# Designing an antibody Fv against a YcfA-like protein

The target is a YcfA-like protein from Hyphomicrobiales: MATKRDRFISELRAEAEARNLPFRVAYGRGKGGHAMVYVGDRLTTLPSREIDPKTGRKIKKQLGLG

The starting Fv, numbered sequentially along its heavy (H:) and light (L:) chains, is: VH: EVQLVQSGAEVKKPGESLKISCKGSGYTITDYVIGWVRQMPGKGLEWMGIIFPEDSETRYSPSFQGQVTISADKSITTAYLQWSSLKASDTAMYYCARNLDPTQVVFAYWGQGTLVTVSS VL: DIVMTQTPLSSPVTLGQPASISCRSSQSLVYTDGTIQLSWLQQRPGQPPRLLIYKVSNRASGVPDRFSGSGAGTDFTLKISRVEAEDVGVYYCMQSVQLPFTFGGGTKVEIK

Predicted starting complex, target first:
């Protein structure tokens, strides 16, 4: 089952691909931890599993998608 | 313990090719990042680019795009930096570095450096 | 590119006295989690760079507590409370919030 974070990651990937920007996610050792996302030249962390809309907008803005 | 061991010093002539290496040990490769840094004699540090060894995806600094090739062989936990035709201006110390962990882009592990000297 | 500007270029210091190194970034270094992606590296003569401080103020493993980092916004400071002979070298700040990662120009600490 896709988590809310998995769906948000899919959304970020789609938005990056639409802009022809490279996309990558790196996970830590534990699945419950933070992840690192790269969109083009921008990078930032993703919180564990659940991402509320306000946090999602901040992440997109930092990654140059919003 | 994480270690990065670079290949030995090189003395080359302009126009020659060169490939130097950075071998990691003490960790299992997945989503780690390896970066390459140039330090020209008496100068500061410059990021050249990074590679994600898991799938060899690279990102170059604009100053180095097209000037060098960064590659990796994840089966032996090794990253490479190579030139097809060296110039005298490529004379420098070259370092590799790895991030602290896949979710922290903090370069905590550094190789010992590889001195490349290019002279006629 | 994010420009990192260090001052002073050289910091001659009497043994046992403090040293202070400044770094300014041309734009914000903040991740969405509120952390600031500013690191300090030490390069002793003839040696590779060594991570001292990450995320502004966190000492890396094995770094003595006489090294401390602080800062907010775009202005950051590395302090050495009591300079020792082994602290001679060049110190660099570095940002890792966007590619290409960039360094300050370096500050040479030396004993006078």
């Amino acid at each position: 089952m896709a988590t809310k974070r998995d769906r948000f990651i899919s959304e970020l990937r789609a938005e990056a691909e639409a802009r022809n920007l490279p996309f990558r996610v790196a996970y830590g050792r534990g699945k419950g931890g933070h992840a690192m996302v790269y969109v083009g030249d921008r990078l930032t962390t993703l919180p564990s599993r659940e991402i509320d809309p306000k946090t999602g907008r901040k992440i997109k803005k930092q990654l140059g998608l919003g | 313990e994480v270690q990065l061991v670079q290949s030995g010093a090189e003395v080359k002539k302009p126009g020659e090719s060169l490939k130097i290496s950075c071998k990691g040990s003490g960790y299992t490769i997945t989503d780690y990042v390896i970066g390459w840094v140039r330090q020209m004699p008496g100068k500061g540090l410059e990021w050249m680019g990074i590679i994600f060894p898991e799938d060899s995806e690279t990102r170059y600094s604009p100053s180095f795009q097209g000037q060098v090739t960064i590659s990796a062989d994840k089966s032996i936990t090794t990253a490479y930096l190579q030139w097809s035709s060296l110039k005298a201006s490529d004379t420098a110390m070259y370092y590799c570095a790895r991030n602290l962990d896949p979710t922290q882009v903090v370069f905590a592990y550094w190789g010992q450096g590889t001195l490349v000297t290019v002279s006629s | 590119d994010i420009v990192m500007t260090q001052t002073p270029l050289s910091s001659p210091v009497t043994l046992g006295q403090p040293a202070s190194i400044s770094c300014r970034s041309s734009q914000s270094l903040v991740y969405t989690d509120g952390t600031i992606q500013l690191s300090w590296l030490q390069q002793r003569p003839g040696q590779p760079p060594r991570l001292l401080i990450y995320k502004v103020s966190n000492r890396a493993s094995g770094v003595p507590d006489r090294f401390s980092g602080s800062g907010a916004g775009t202005d950051f400071t590395l302090k050495i409370s009591r300079v020792e002979a082994e602290d001679v070298g060049v110190y660099y700040c570095m940002q890792s919030v966007q590619l290409p990662f960039t360094f300050g120009g370096g500050t040479k600490v030396e004993i006078k």

Every structure and every effect on binding below is a computed prediction, presumably a reasonable guess, and none has been measured.

## 1. H:R59M

What happens when H:R59M puts methionine into CDR-H2? The candidate ranks worse than the starting design, which remains the incumbent. The arginine rests against target P22 and hydrogen-bonds to the backbone of target G40. Methionine cannot donate that bond, which may explain the loss, although the candidate has no reliable pose to inspect.

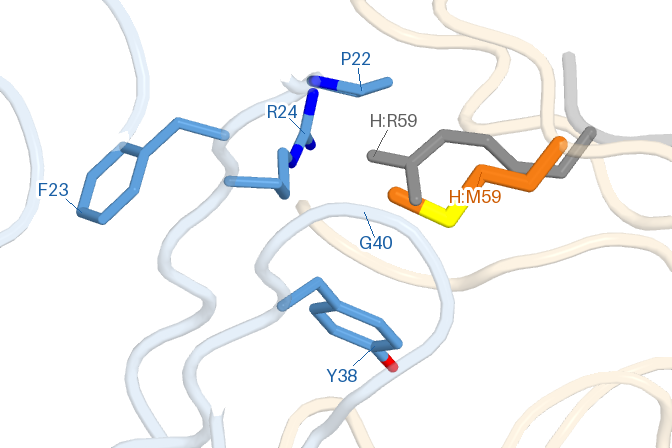
H:R59M near target P22, R24, Y38 and G40, with the old side chain gray, the new one orange and target residues blue. Here and below, any dashes link polar atoms that lie close in one sampled model; the text goes by what most predictions agree on, which may be fewer bonds.

## 2. H:F52M

How does H:F52M fare in the same loop? It is predicted to be damaging. Phenylalanine lies against target R24 and Y38, whereas the methionine's placement is uncertain. A flat ring probably suits these arginine and tyrosine side chains better than a flexible thioether does.

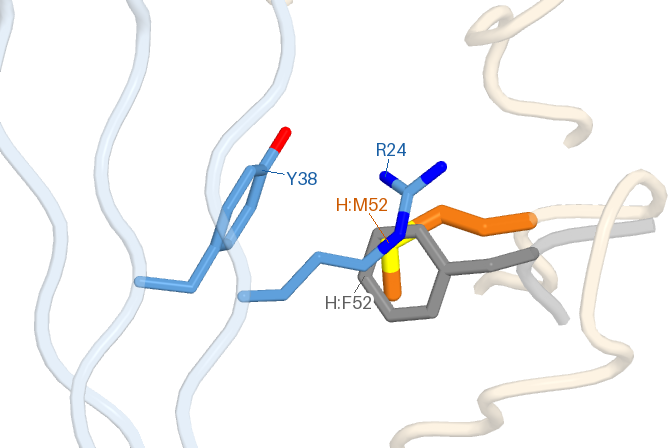
H:F52M beside target R24 and Y38.

## 3. H:V33W

What does H:V33W do in CDR-H1? It ranks far worse. Valine only grazes target Y38, so a larger residue might seem to have room, yet tryptophan yields no dependable complex. Its fused rings may exceed the space available.

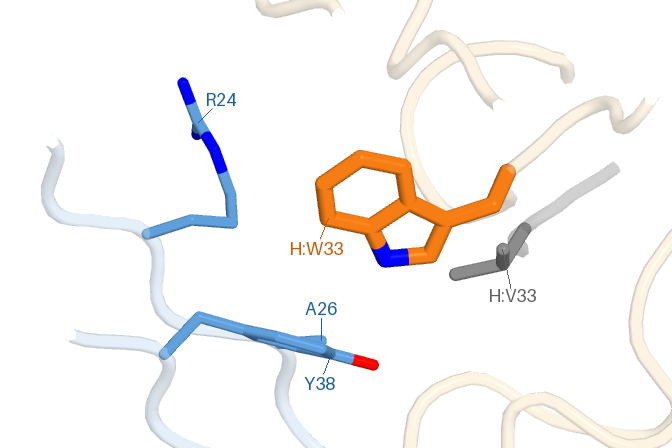
H:V33W with target R24, A26 and Y38.

## 4. L:V97T

What follows from L:V97T in CDR-L3? The replacement is predicted to be tolerated, ranking about level, and the incumbent stays. Valine brushes target L43 and Q62, while the similarly shaped threonine brushes only L43. The backbone hydrogen bond from L:V30 to target Q62 also disappears, with no evident net cost.

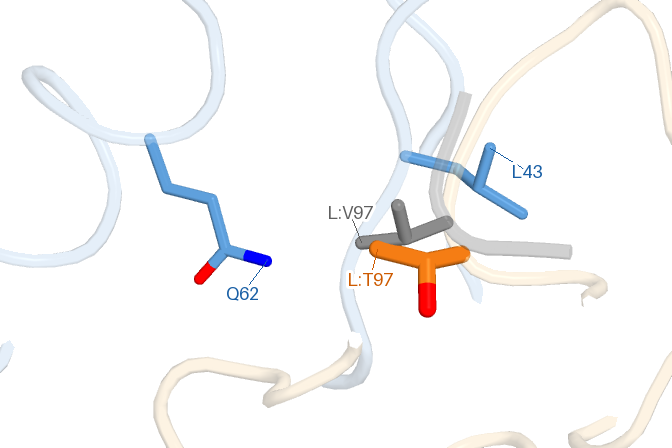
L:V97T with target L43 and Q62.

## 5. H:V105Y

How does CDR-H3 respond to H:V105Y? The prediction is strongly damaging. Valine makes a compact hydrophobic contact with target L43, and the tyrosine candidate cannot be placed with confidence. A long ring with a polar tip plausibly crowds this spot.

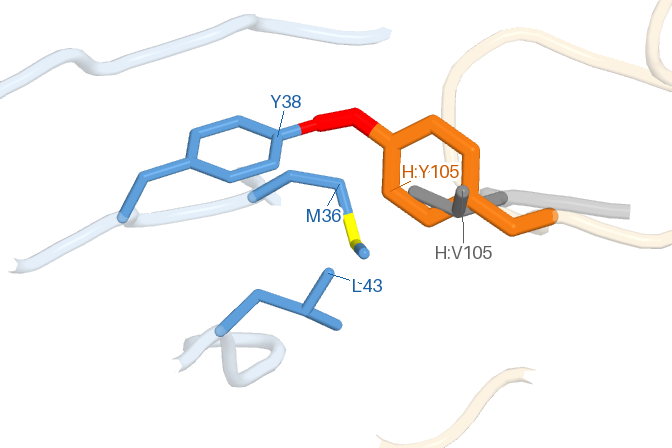
H:V105Y among target M36, Y38 and L43.

## 6. L:T32K

What about L:T32K in CDR-L1? This candidate ranks worse. The threonine's backbone hydrogen-bonds to target T44 and Q62, its hydroxyl bonds to T44 and the backbone of T45, and it nestles against the target helix at K58, I59 and Q62. Lysine gives no trustworthy pose. It probably fits this snug site poorly, and it would bring a positive charge near target K58.

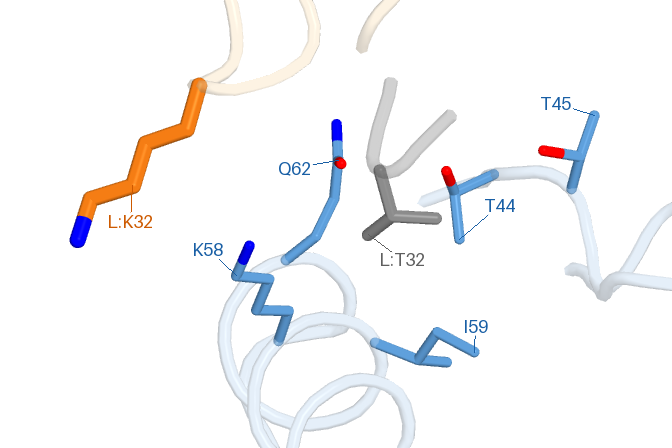
L:T32K, laid onto the earlier design's pose, with target T44, T45, K58, I59 and Q62.

## 7. H:E57L

Where does H:E57L, in CDR-H2, leave the design? It is predicted to diminish binding. Glutamate forms a salt bridge with target R24, which uncharged leucine cannot do. The new geometry is uncertain, but the missing charge pair is the likely cause.

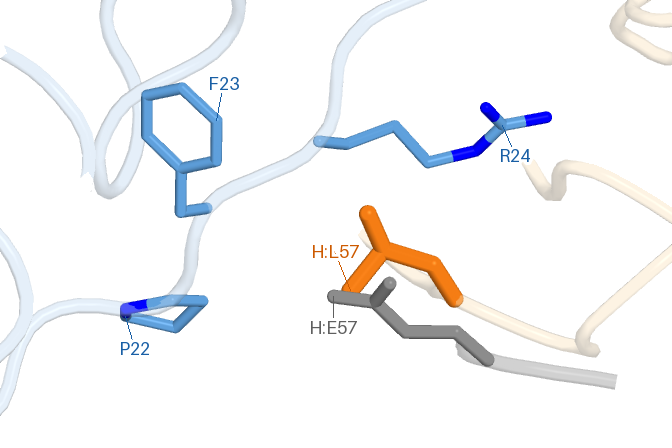
H:E57L near target P22, F23 and R24.

## 8. H:V33F

What does H:V33F bring to CDR-H1? It ranks better and becomes the incumbent. Like valine, phenylalanine only skims target Y38, so its own contacts do not explain the gain. Elsewhere, H:T103 trades contact with target H34 for contact with target M36. A single ring may settle the neighbouring loops in a space where tryptophan is too bulky.

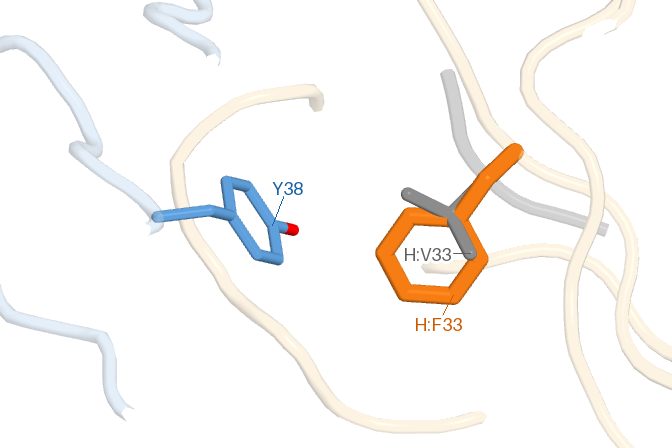
H:V33F beside target Y38.

## 9. H:R59K

How does H:R59K, which keeps the positive charge, compare? It ranks far worse. In this incumbent the arginine has only glancing contact with target P22, R24, Y38 and G40, and lysine gives no reliable pose, so contacts hardly account for so large a drop. Since methionine also loses here, the broad guanidinium group may matter more than length or charge alone.

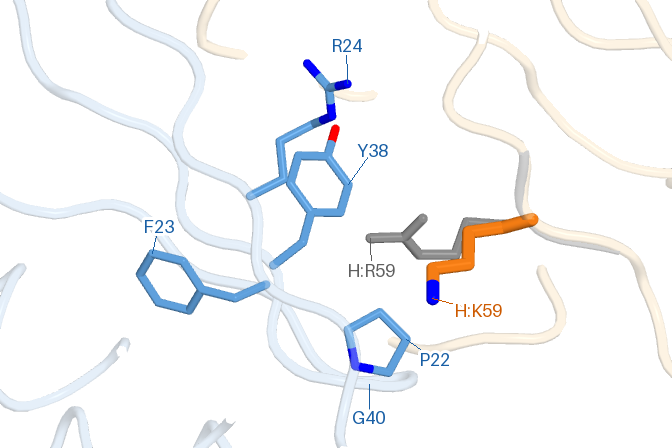
H:R59K, laid onto the earlier design's pose, with target P22, R24, Y38 and G40.

## 10. H:F52W

What is the effect of H:F52W in CDR-H2? It is predicted to be advantageous and is carried forward with H:V33F. Tryptophan lies against the same target residues as phenylalanine, R24 and Y38. Its broader, electron-rich face may cover them more fully and interact better with the arginine's charge, a reading that also fits the loss with methionine.

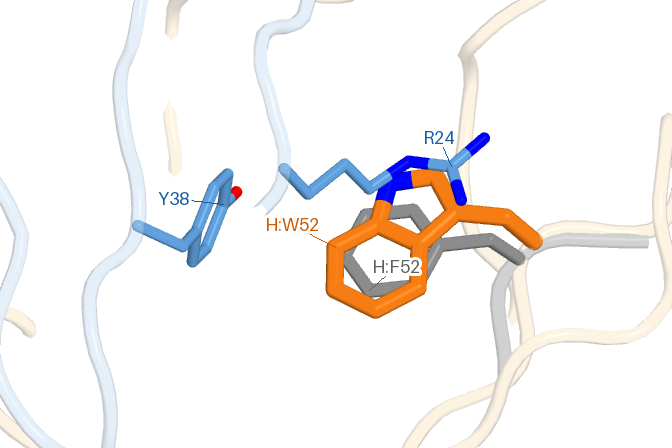
H:F52W beside target R24 and Y38.

## 11. L:L99H

How does L:L99H play out in CDR-L3? Predicted binding is sharply diminished. Leucine sits against target D41, and their backbones share a hydrogen bond. Histidine could in principle keep that bond, but no convincing pose emerges. The leucine side chain may be what holds the backbones in register.

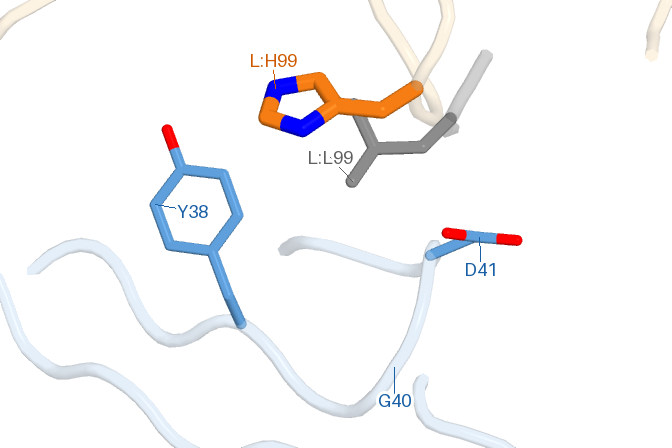
L:L99H near target Y38, G40 and D41.

## 12. H:D31Y, H:W52Q and L:D33Q

What if H:D31Y, H:W52Q and L:D33Q arrive together, in CDR-H1, CDR-H2 and CDR-L1? The candidate ranks far worse. In the incumbent, H:D31 forms a salt bridge with target R24, H:W52 covers R24 and Y38, and L:D33 touches and hydrogen-bonds to target T45. None of the new residues can be placed reliably. Changing two partners of R24 looks costly, but the blame cannot be apportioned.

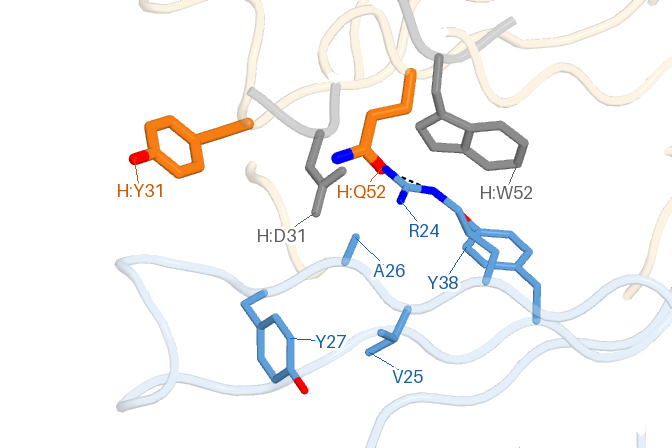
H:D31Y and H:W52Q with target R24, A26, Y27 and Y38.

## 13. L:Y31R, L:S96G and L:L99Y

What comes of combining L:Y31R in CDR-L1 with L:S96G and L:L99Y in CDR-L3? The set is predicted to be severely damaging. L:Y31 spans target M36, L43, T44 and T45, while arginine keeps only M36 and T45. Glycine, like serine, scarcely reaches L43. L:Y99 touches target Y38 as well as D41 but lacks leucine's backbone bond to D41.

In addition, H:V105 loses its packing with target L43, and L:T32 its backbone bond to target T44. The hold on this strand seems to loosen, though no single replacement is isolated as the cause.

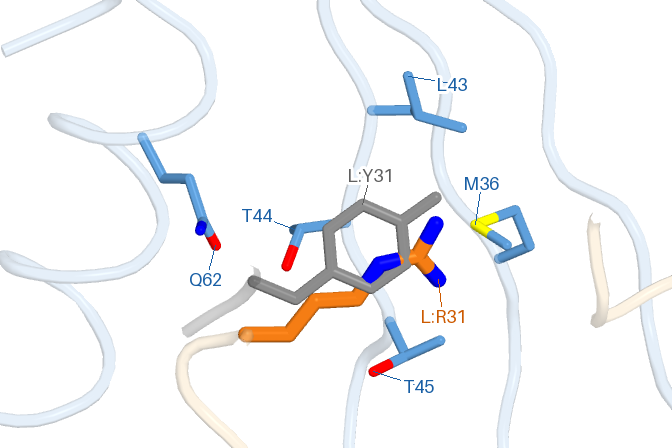
L:Y31R with target M36, L43, T44 and T45.

## 14. L:V97S

How does L:V97S fare in CDR-L3? It is predicted to boost binding and joins the incumbent. Serine keeps valine's faint contact with target L43 and drops the one with Q62. H:T103 also leaves target M36, and L:T32 loses its backbone bond to target T44, so the contacts do not explain the gain. Given threonine's neutral result in the starting design, removing the branch may count for more than adding a hydroxyl.

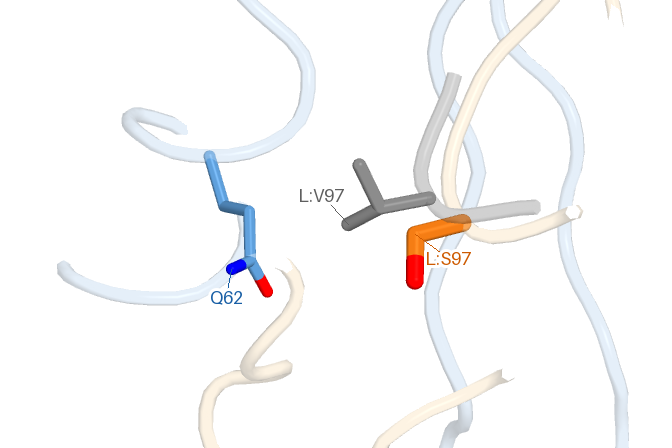
L:V97S near target Q62.

## 15. H:D55V

What does H:D55V mean for CDR-H2? The candidate ranks far worse. Aspartate makes a salt bridge with target R24, and with valine the complex is no longer confidently modelled. As with H:E57L, a hydrophobic residue probably cannot stand in for an acid beside this arginine.

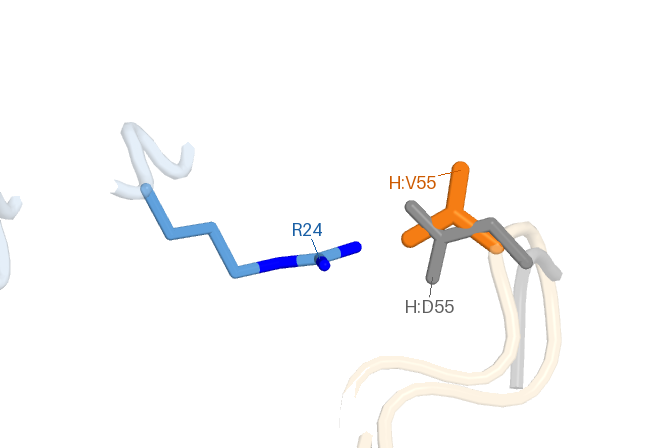
H:D55V, laid onto the earlier design's pose, with target R24.

## 16. L:Y31L, L:V56A and L:A60F

What happens when L:Y31L in CDR-L1 comes with L:V56A and L:A60F in CDR-L2? The candidate ranks better, and all three enter the incumbent. Leucine retains tyrosine's contacts with target M36 and T44 while giving up L43 and T45. Neither CDR-L2 position touches the target consistently, before or after.

Next to the leucine, L:T32 gains backbone and side-chain hydrogen bonds to target T44, and exchanges a hydrogen bond to target Q62 for packing against it. A smaller neighbour may let the threonine seat better, but the credit belongs to the set.

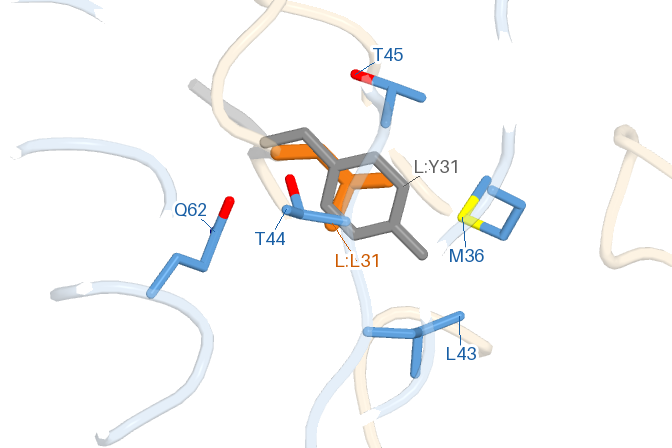
L:Y31L with target M36, L43, T44, T45 and Q62.

## 17. H:D55Q, L:L31S and L:S96Q

How do H:D55Q, L:L31S and L:S96Q perform together? They are predicted to be strongly damaging. H:Q55 offers target R24 a hydrogen bond in place of a salt bridge. L:S31 hydrogen-bonds to target T44 but gives up leucine's packing against M36 and T44. L:Q96 remains at the fringe of target L43, and L:Q98 loses a hydrogen bond to target R42. Lost charge pairing and lost hydrophobic cover may both contribute, but their effects cannot be separated.

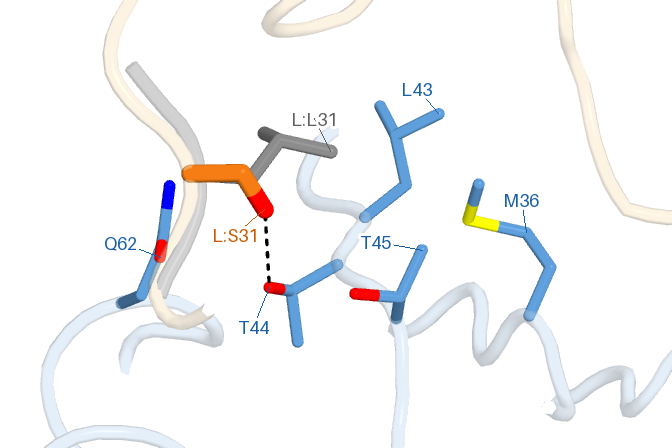
L:L31S with target M36, L43, T44 and T45.

## 18. L:T32L

What does L:T32L do in CDR-L1? It ranks worse, so the incumbent stands. Leucine still meets target K58 and I59 and keeps the backbone bond to Q62, but the bonds to T44 and the packing against Q62 vanish. L:Q98 also parts from target R42. Together with the lysine result, this suggests that the site favors a small residue with a hydroxyl.

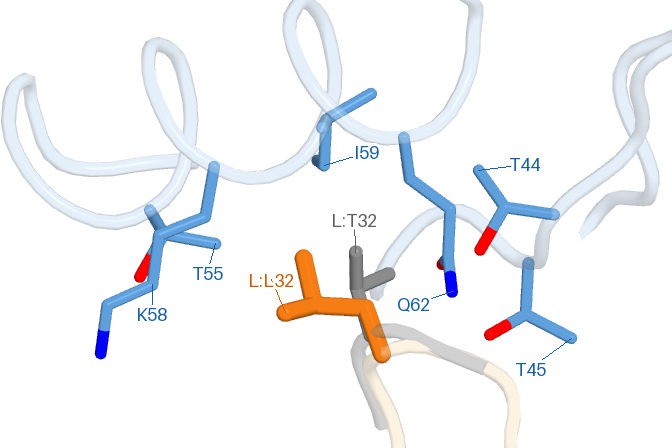
L:T32L with target T44, T45, K58, I59 and Q62.

## The resulting design

Candidate 16 is the best overall, carrying H:V33F, H:F52W, L:Y31L, L:V56A, L:A60F and L:V97S. It ranks far better than the start, and its interface is predicted with confidence.

Its sequence is: VH: EVQLVQSGAEVKKPGESLKISCKGSGYTITDYFIGWVRQMPGKGLEWMGIIWPEDSETRYSPSFQGQVTISADKSITTAYLQWSSLKASDTAMYYCARNLDPTQVVFAYWGQGTLVTVSS VL: DIVMTQTPLSSPVTLGQPASISCRSSQSLVLTDGTIQLSWLQQRPGQPPRLLIYKASNRFSGVPDRFSGSGAGTDFTLKISRVEAEDVGVYYCMQSSQLPFTFGGGTKVEIK

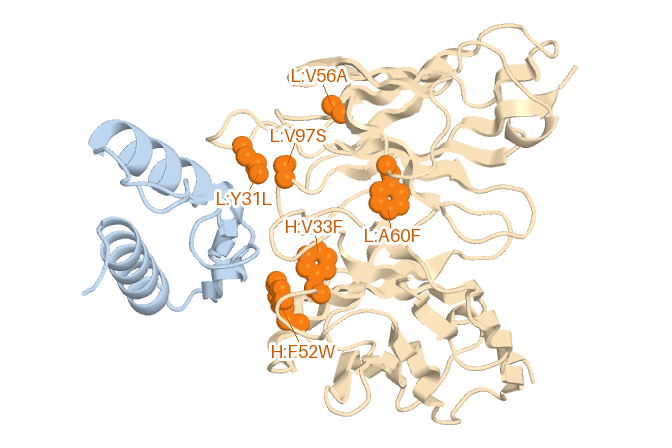
The whole final complex, with the target pale blue, the binder pale orange and side chains that differ from the start as orange spheres.

## What this target wants

Around target R24, the predictions favor acids and a broad aromatic ring. H:D31, H:D55 and H:E57 form salt bridges to it, the latter two supported by single replacements, while H:W52 lies against both R24 and Y38. Nearby, H:R59 rests on target P22 and is preferred to methionine or lysine.

Across the target's strands, they favor compact side chains: H:T103 at Y27 and A35, H:V105 at M36 and L43, and L:L99 at D41, with its backbone bond. L:L31 covers target M36 and T44, though it is tested only in combination. L:T32 links target T44 to the helix and appears to need its small size and hydroxyl, while L:D33 and L:Q98 add hydrogen bonds to target T45 and R42, respectively.

At the margins, H:F33 and L:S97 are favored despite little direct contact. The predictions argue against removing the acids around target R24, giving up the ring of H:W52, enlarging L:T32, putting tryptophan in place of H:F33, or replacing H:V105 with tyrosine or L:L99 with histidine.